# Sixteen-sided? No: a minibinder on a bacterial ASCH domain

The binder covered a patch of strands and loops on a bacterial ASCH domain-containing protein. The middle of this surface offered an arginine and exposed backbone groups, with polar loops and a few nonpolar side chains around them. The binder itself was a 63-residue minibinder with three helices.

Target sequence: MPELQPLTTSRKPVNPDAPTLWHRRLARLVARKWGVQMEANRNLSEGLLDGRRVAIRCAKSKTPPITVSGPVLERVHVVWGVFLTQTDSAEIYAMSAKDFKRIASFYSPRTGHPLYSARLSRFSRRAELIGTLSEDDILSIEIP

Starting binder: MTDKEIVEAMVKAFGLFGISLEVSEVAPIIVKEFGVSEERAKRVAYAYLVELERREDEALRAQ

A model of the two together, with the target as the first chain:
């Protein structure tokens, strides 16, 4: 489809072909492989695993931090970070929401919406590595 | 303001900082900051995150 990820704000059809963000596609792959029951709401990347709520956050680069809003952090038990490696595989790290809140920098922008943000190095150093994704897994979420 | 102008304002305010946020986290910020409907804010939030993914890809290729 020639307009898979347009920046234009023209109305998009209700869609299955509206591009699902790469970050959400990766989160949903991880959820399938680790058995997280994802919320049906397409605007969320969180779900349930063994009665606990998990927020899944993904990154291609190590420059931007992992950021989770206050409301999300209050309702989830665990934050999973999914990070690409230099060899186009990915690593999955898990940290409790309480630990995430403790290590994160608090940011309250002018709008008053609370955000908690942790650098990837700080997150991965404190989190548990719970698994990996292969290069083939990463290729499987690309849109042709 | 157009949706594109709102997106550019969000990019200017946050850079790539917001890339790990979900549409459901971004939309309330847009409602409060720009005074638009929830429906419009969700569309704009999606567009903002698409733009951030594009910029993330550009940053990786520039290394």
């Amino acid at each position: 489809m020639p307009e898979l990820q347009p920046l234009t704000t023209s109305r998009k059809p209700v869609n299955p072909d509206a591009p699902t963000l790469w970050h959400r596609r990766l989160a949903r792959l991880v959820a399938r492989k680790w058995g997280v029951q994802m919320e049906a709401n397409r605007n969320l990347s969180e779900g349930l695993l063994d009665g606990r709520r998990v927020a899944i956050r993904c990154a291609k680069s190590k420059t931007p931090p992992i950021t989770v809003s206050g409301p999300v952090l209050e309702r989830v038990h665990v934050v999973w970070g999914v990070f690409l490696t230099q060899t186009d595989s990915a690593e999955i790290y898990a940290m409790s929401a309480k630990d995430f809140k403790r290590i994160a920098s608090f940011y309250s922008p002018r709008t008053g919406h609370p955000l908690y943000s942790a650098r990837l190095s700080r997150f991965s150093r404190r989190a548990e590595l719970i698994g990996t994704l292969s290069e083939d897994d990463i290729l499987s979420i690309e849109i042709p | 303001m157009t949706d594109k102008e709102i997106v550019e304002a969000m990019v200017k305010a946050f850079g790539l900082f917001g890339i790990s946020l979900e549409v459901s986290e971004v939309a309330p910020i847009i409602v409060k900051e720009f005074g638009v409907s929830e429906e419009r804010a969700k569309r704009v939030a999606y567009a903002y995150l698409v733009e951030l993914e594009r910029r993330e890809d550009e940053a990786l290729r520039a290394q």

All structures and binding effects here were computed, and none has been tested by experiment. Each mutant was compared with the reference, the best design up to that point. Substitutions always refer to the binder.

## 1. E25→Y

Binder E25, in the second helix, formed a salt bridge with target R57, hydrogen-bonded to S69 and lay against V72. Tyrosine was predicted to be very harmful. The mutant could not be placed reliably on the target, perhaps because a bulky, neutral ring cannot replace a carboxylate beside arginine.

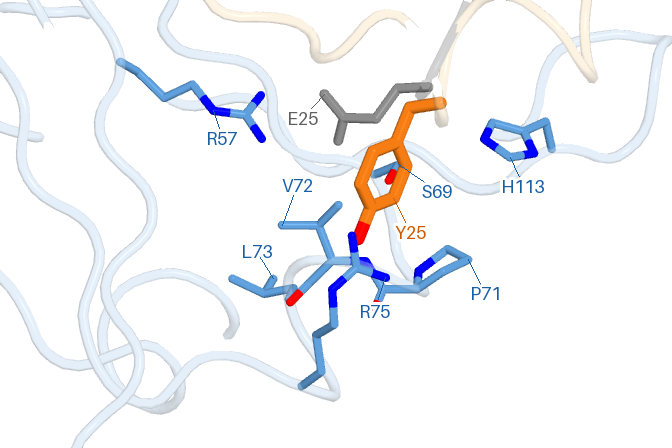
E25→Y overlaid on the reference pose near target R57, S69 and V72, with the old side chain gray, the new one orange and target residues blue. Here and below, any dashes link polar atoms that lie close in one sampled model; the text follows the consensus of the predictions, so the two can differ.

## 2. F17→Y + E25→N + E53→D

Binder F17, in the loop after the first helix, rested against target P65, T67, Y107, L115 and S117. E25 paired with target R57, while E53, in the third helix, hydrogen-bonded to the backbone of target W22 and H23. The predicted effect was severely harmful, and no dependable pose emerged. Losing the charge at 25 was a plausible cause, though the other substitutions may have contributed.

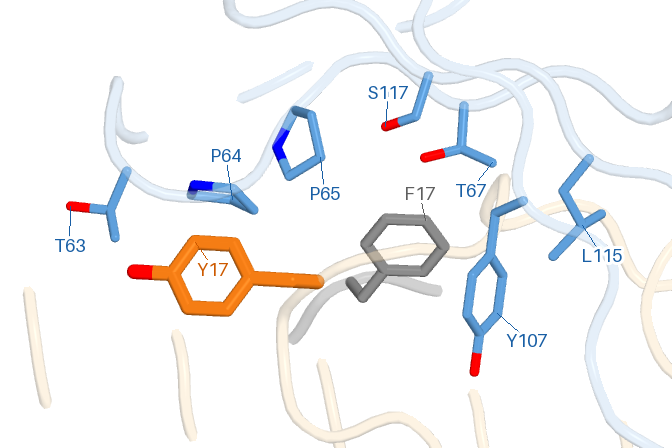
F17→Y overlaid on the reference pose near target P65, T67, Y107 and L115.

## 3. D3→L + K4→L + L21→W

D3 and K4, in the first helix, had no lasting contact with the target, whereas the binder's loop residue L21 sat against target T67 and L115. This set, too, was predicted to be very harmful. The binding mode became uncertain: tryptophan may have crowded the interface, or the new leucines may have disturbed the binder's fold.

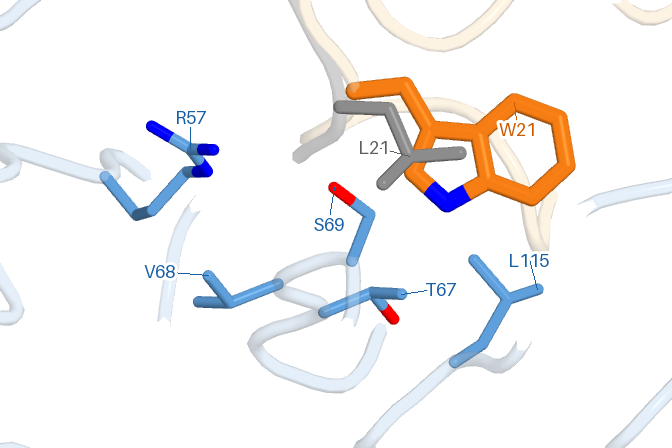
L21→W with target R57, T67, V68 and L115.

## 4. F14→N + E33→K + E53→F

Binder F14 grazed target Y107 and L115, E33 touched T111, and E53 held the backbone of W22 and H23. Together the substitutions were predicted to do great harm, leaving no trustworthy pose. Phenylalanine cannot reproduce glutamate's hydrogen bonds, which may explain part of the loss.

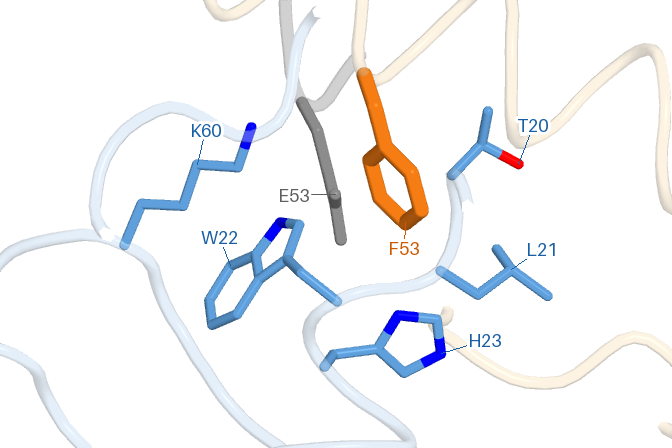
E53→F beside target L21, W22 and H23.

## 5. F14→Y + E56→H

Binder F14 lay at the fringe of the interface. E56, in the third helix, hydrogen-bonded to target H23 and the S61 backbone and leaned on K60. The pair was predicted to be harmful. Y14 reached target Y107 and P109, and H56 touched K60 and P64, but the hydrogen bonds at 56 were gone, and binder I19 lost its packing. The added ring contacts apparently did not compensate.

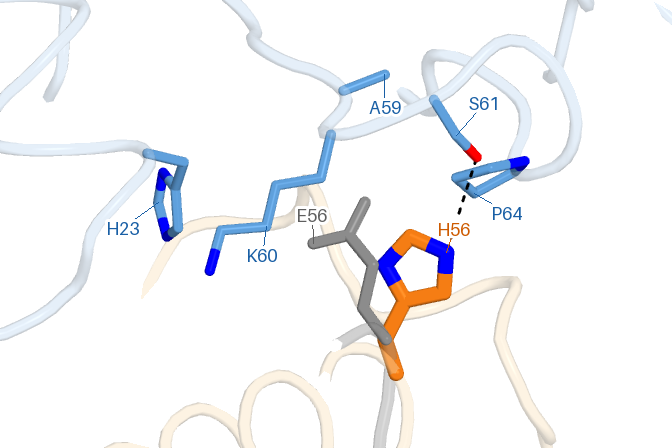
E56→H among target H23, K60, S61 and P64.

## 6. E25→D + E51→Q

Binder E25 linked target R57 and S69, while E51 had no regular partner on the target. These changes were predicted to be harmless, with no real gain, and the reference stayed. D25 lost touch with target V72 but kept the salt bridge and hydrogen bonds, suggesting that the carboxylate mattered more than side-chain length.

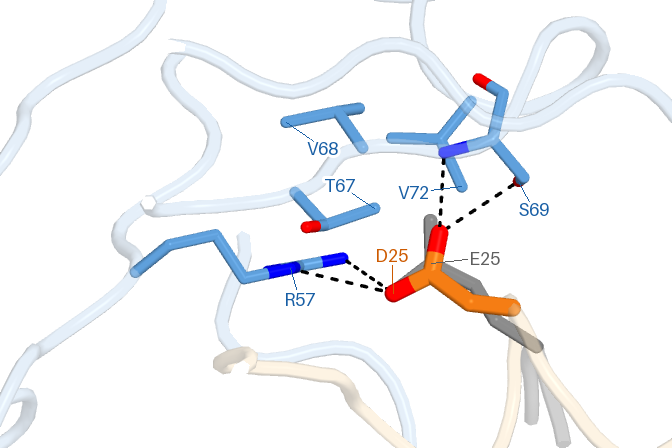
E25→D with target R57, S69 and V72.

## 7. F17→L

Binder F17 spread its ring over the target patch from P65 to S117, and its backbone hydrogen-bonded to T67. Leucine was predicted to be neutral and was not adopted. L17 retained only the backbone bond and packing against target Y107, so the ring's broad contact seemed dispensable.

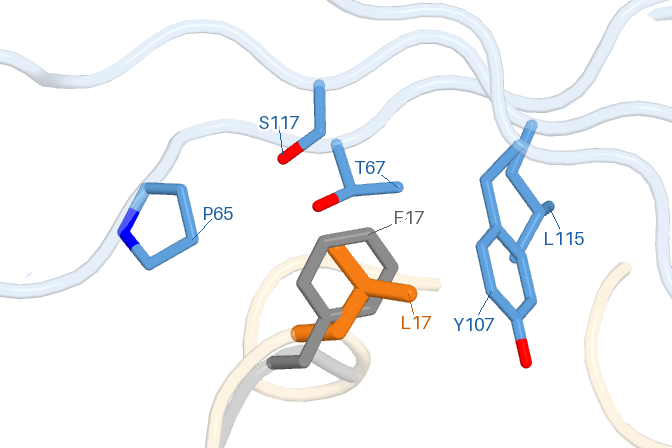
F17→L near target P65, T67, Y107 and L115.

## 8. E53→S + E56→Q

These binder glutamates tied the third helix to target W22, H23 and S61. Replacing both was predicted to be harmful. S53 only brushed target K60, Q56 simply rested on it, and binder E22 lost its salt bridge to target R57. The vanished hydrogen bonds were a likely cause, although the two positions could not be separated.

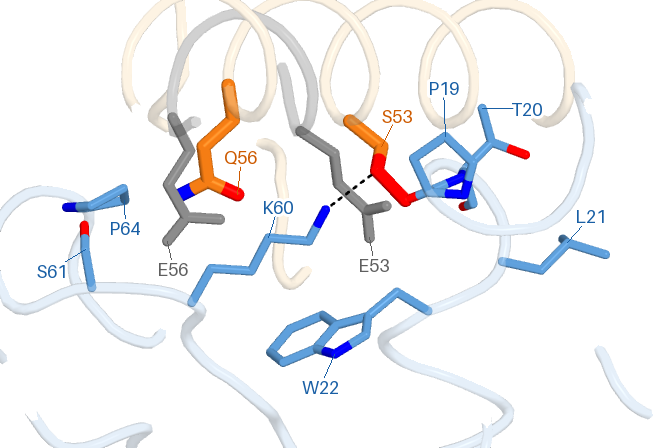
E53→S + E56→Q near target L21, W22, K60 and S61.

## 9. I29→V

Binder I29, in the second helix, lay against target H113. Trimming it to valine was harmful in the prediction. V29 touched target T111 instead, and binder K32 and E33 both lost that residue. The longer isoleucine may have helped seat the helix against this loop.

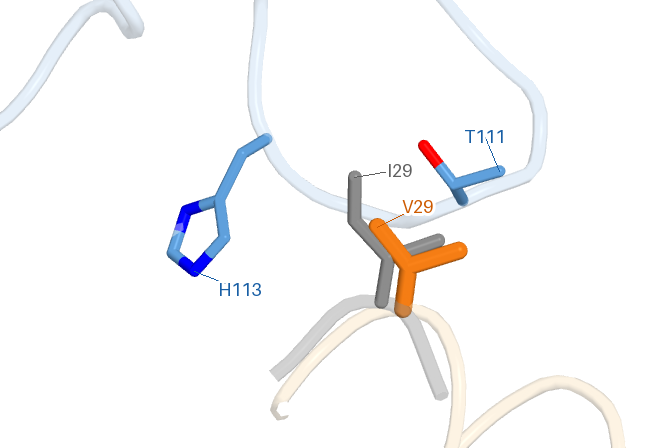
I29→V beside target T111 and H113.

## 10. I19→H + R54→I + E56→Q

Binder I19 nestled against target H23 and P64, R54 made no persistent contact, and E56 bonded to target H23 and S61. The combination was predicted to be harmful. H19 met target A59 and P64 and hydrogen-bonded to the P65 backbone, but Q56 kept only glancing contacts and I54 added none. Weaker anchoring of the third helix may have outweighed the new bond.

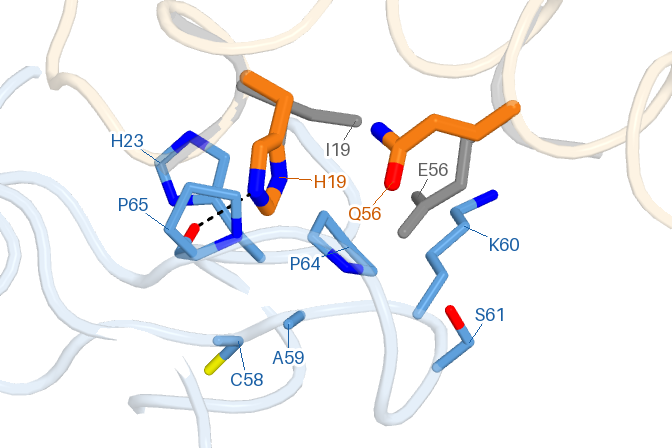
I19→H + E56→Q near target H23, K60, P64 and P65.

## 11. E25→D + V50→L + E56→K

Binder E25 engaged target R57 and S69, V50 skimmed target L21, and E56 lay along K60. The prediction was strongly harmful. The binder shifted, and its F17 lost hold of target T67. D25 kept its polar contacts, as in mutant 6, which pointed toward the other substitutions. L50 pressed on target L21, while K56 lost steady contact, possibly repelled by target K60.

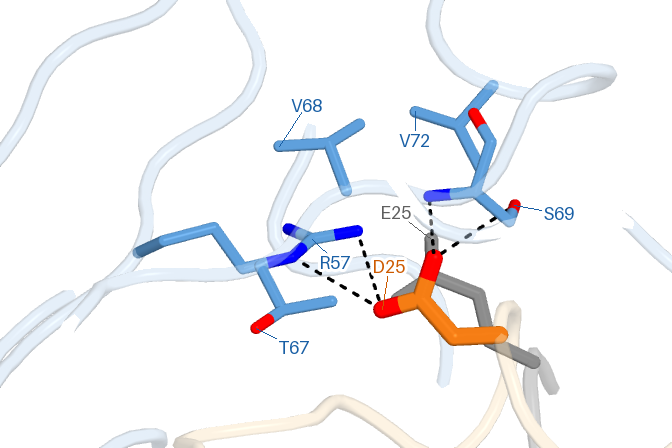
E25→D with target R57, S69 and V72.

## 12. E22→D + R43→K

The binder's loop residue E22 formed a salt bridge with target R57, touched L44 and hydrogen-bonded to the S45 backbone. Binder R43, in the third helix, sat near the like-charged target R11. The pair was predicted to be helpful and became the reference.

D22 kept the salt bridge and backbone bond, adding a hydrogen bond to the target S45 side chain and contact with N43, despite lying near the acidic E46. K43 stood clear of the target. A snugger fit at 22, less repulsion at 43, or both could explain the gain.

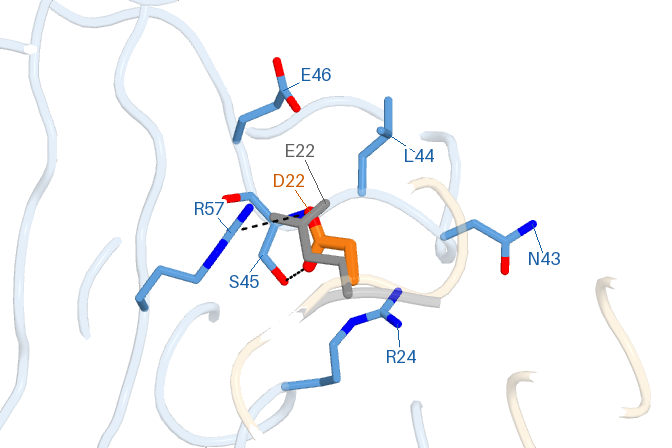
E22→D among target N43, S45, E46 and R57.

## 13. S24→D

Binder S24, early in the second helix, hydrogen-bonded to the backbone of target N43. Aspartate was predicted to be helpful and was carried forward. D24 preserved the backbone-to-backbone bond, hydrogen-bonded to target N41 and N43, and touched L44. Its carboxylate probably suited the amide donors of this loop.

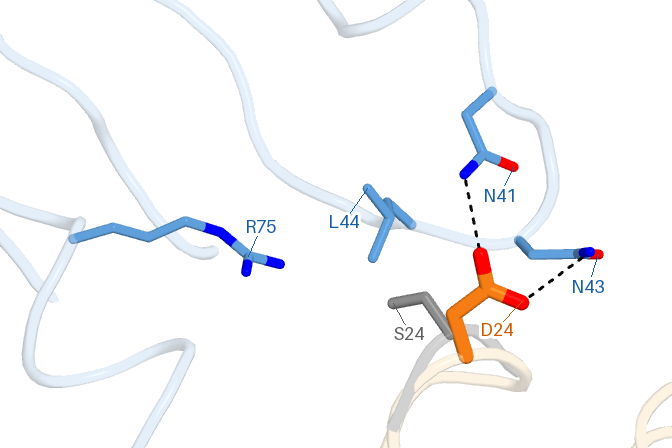
S24→D beside target N41, N43 and L44.

## 14. F17→R + G18→L + Y46→N

Binder F17 covered the patch around target T67 and Y107, G18 had no stable contact, and Y46 touched target L21 and bonded to the P19 backbone. This trio was predicted to be helpful, and all of it entered the reference.

R17 kept only the backbone bond to target T67, L18 grazed L115, and N46 lightly touched target D17, L21 and R24. These sparse contacts did not explain the gain. Elsewhere, binder L16 met target P64 and E56 hydrogen-bonded to S61, so the binder may have settled more favorably.

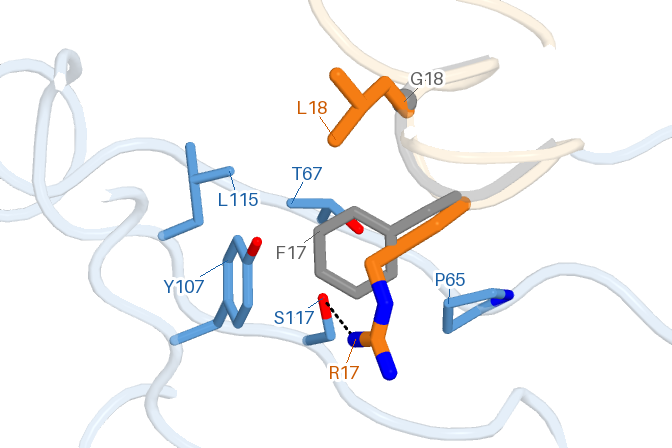
F17→R + G18→L near target T67, Y107 and L115.

## 15. D22→N + E25→Q

Binder D22 and E25 both formed salt bridges with target R57. Turning them into amides was predicted to be very harmful, and no credible pose remained. Because size hardly changed, the missing negative charge was the likeliest reason.

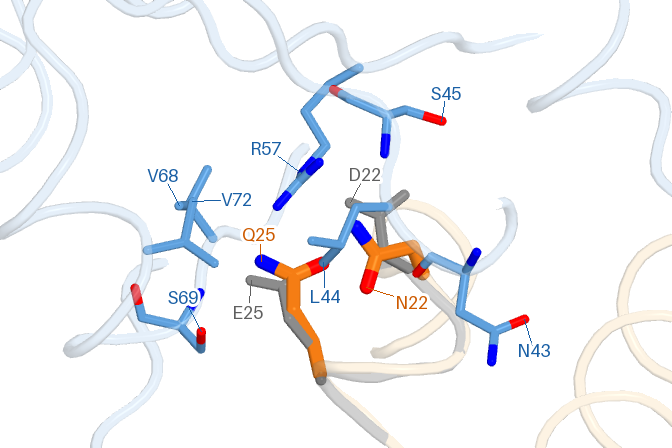
D22→N + E25→Q overlaid on the reference pose near target S45, R57 and S69.

## 16. V50→W

Binder V50, in the third helix, rested on target L21. Tryptophan brought a large predicted harm. W50 touched target T20 as well as L21, but binder D24 lost its hydrogen bonds to target N43 and L16 left P64. The larger side chain may have levered the binder away from contacts elsewhere.

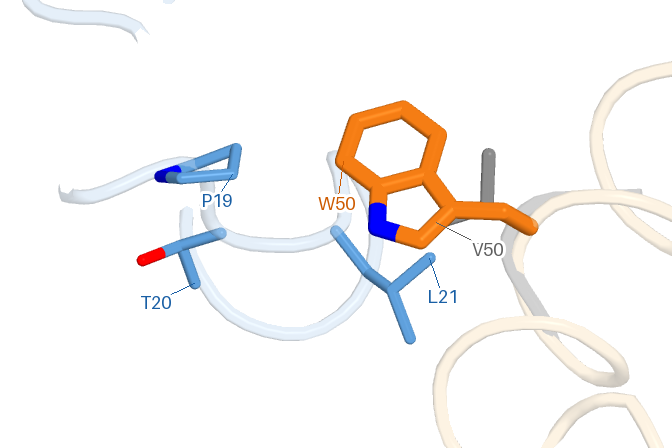
V50→W beside target P19, T20 and L21.

## What this target wants from a binder

The best design was mutant 14, carrying F17→R + G18→L + E22→D + S24→D + R43→K + Y46→N. Its modeled interface was confident, and it was predicted to bind far better than the start.

Final binder: MTDKEIVEAMVKAFGLRLISLDVDEVAPIIVKEFGVSEERAKKVANAYLVELERREDEALRAQ

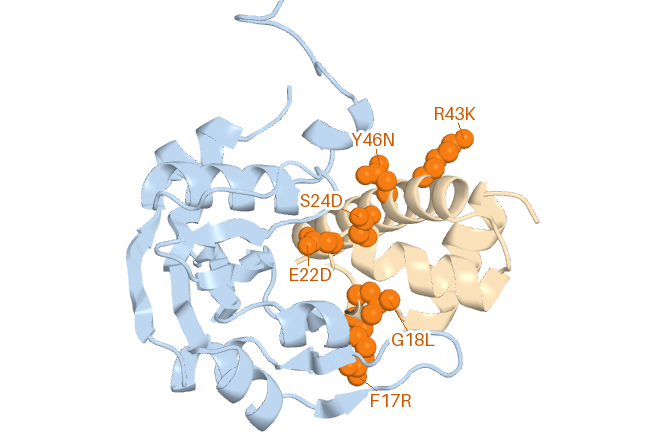
The final complex, with the target pale blue, the binder pale orange and the side chains changed from the start as orange spheres.

The predictions favored acidic residues at binder positions 22 and 25, both paired with target R57. Aspartate at 22 was part of an improvement, and either acid could serve at 25. Aspartate at 24, facing target N41 and N43, was the one gain isolated to a single substitution. Along the binder loop, the backbones of 17 and 20 bonded to the target strands, and 17 did not need an aromatic ring.

They also favored keeping binder I29 for the target loop around H113, a compact valine at 50, and glutamates at 53 and 56 for the target's W22, H23 and S61. Those glutamates were only ever replaced alongside other changes, so their individual worth remained uncertain. The changes to avoid were removing the charges around target R57, adding bulk at binder 50 and, more tentatively, placing tryptophan at 21 or lysine at 56.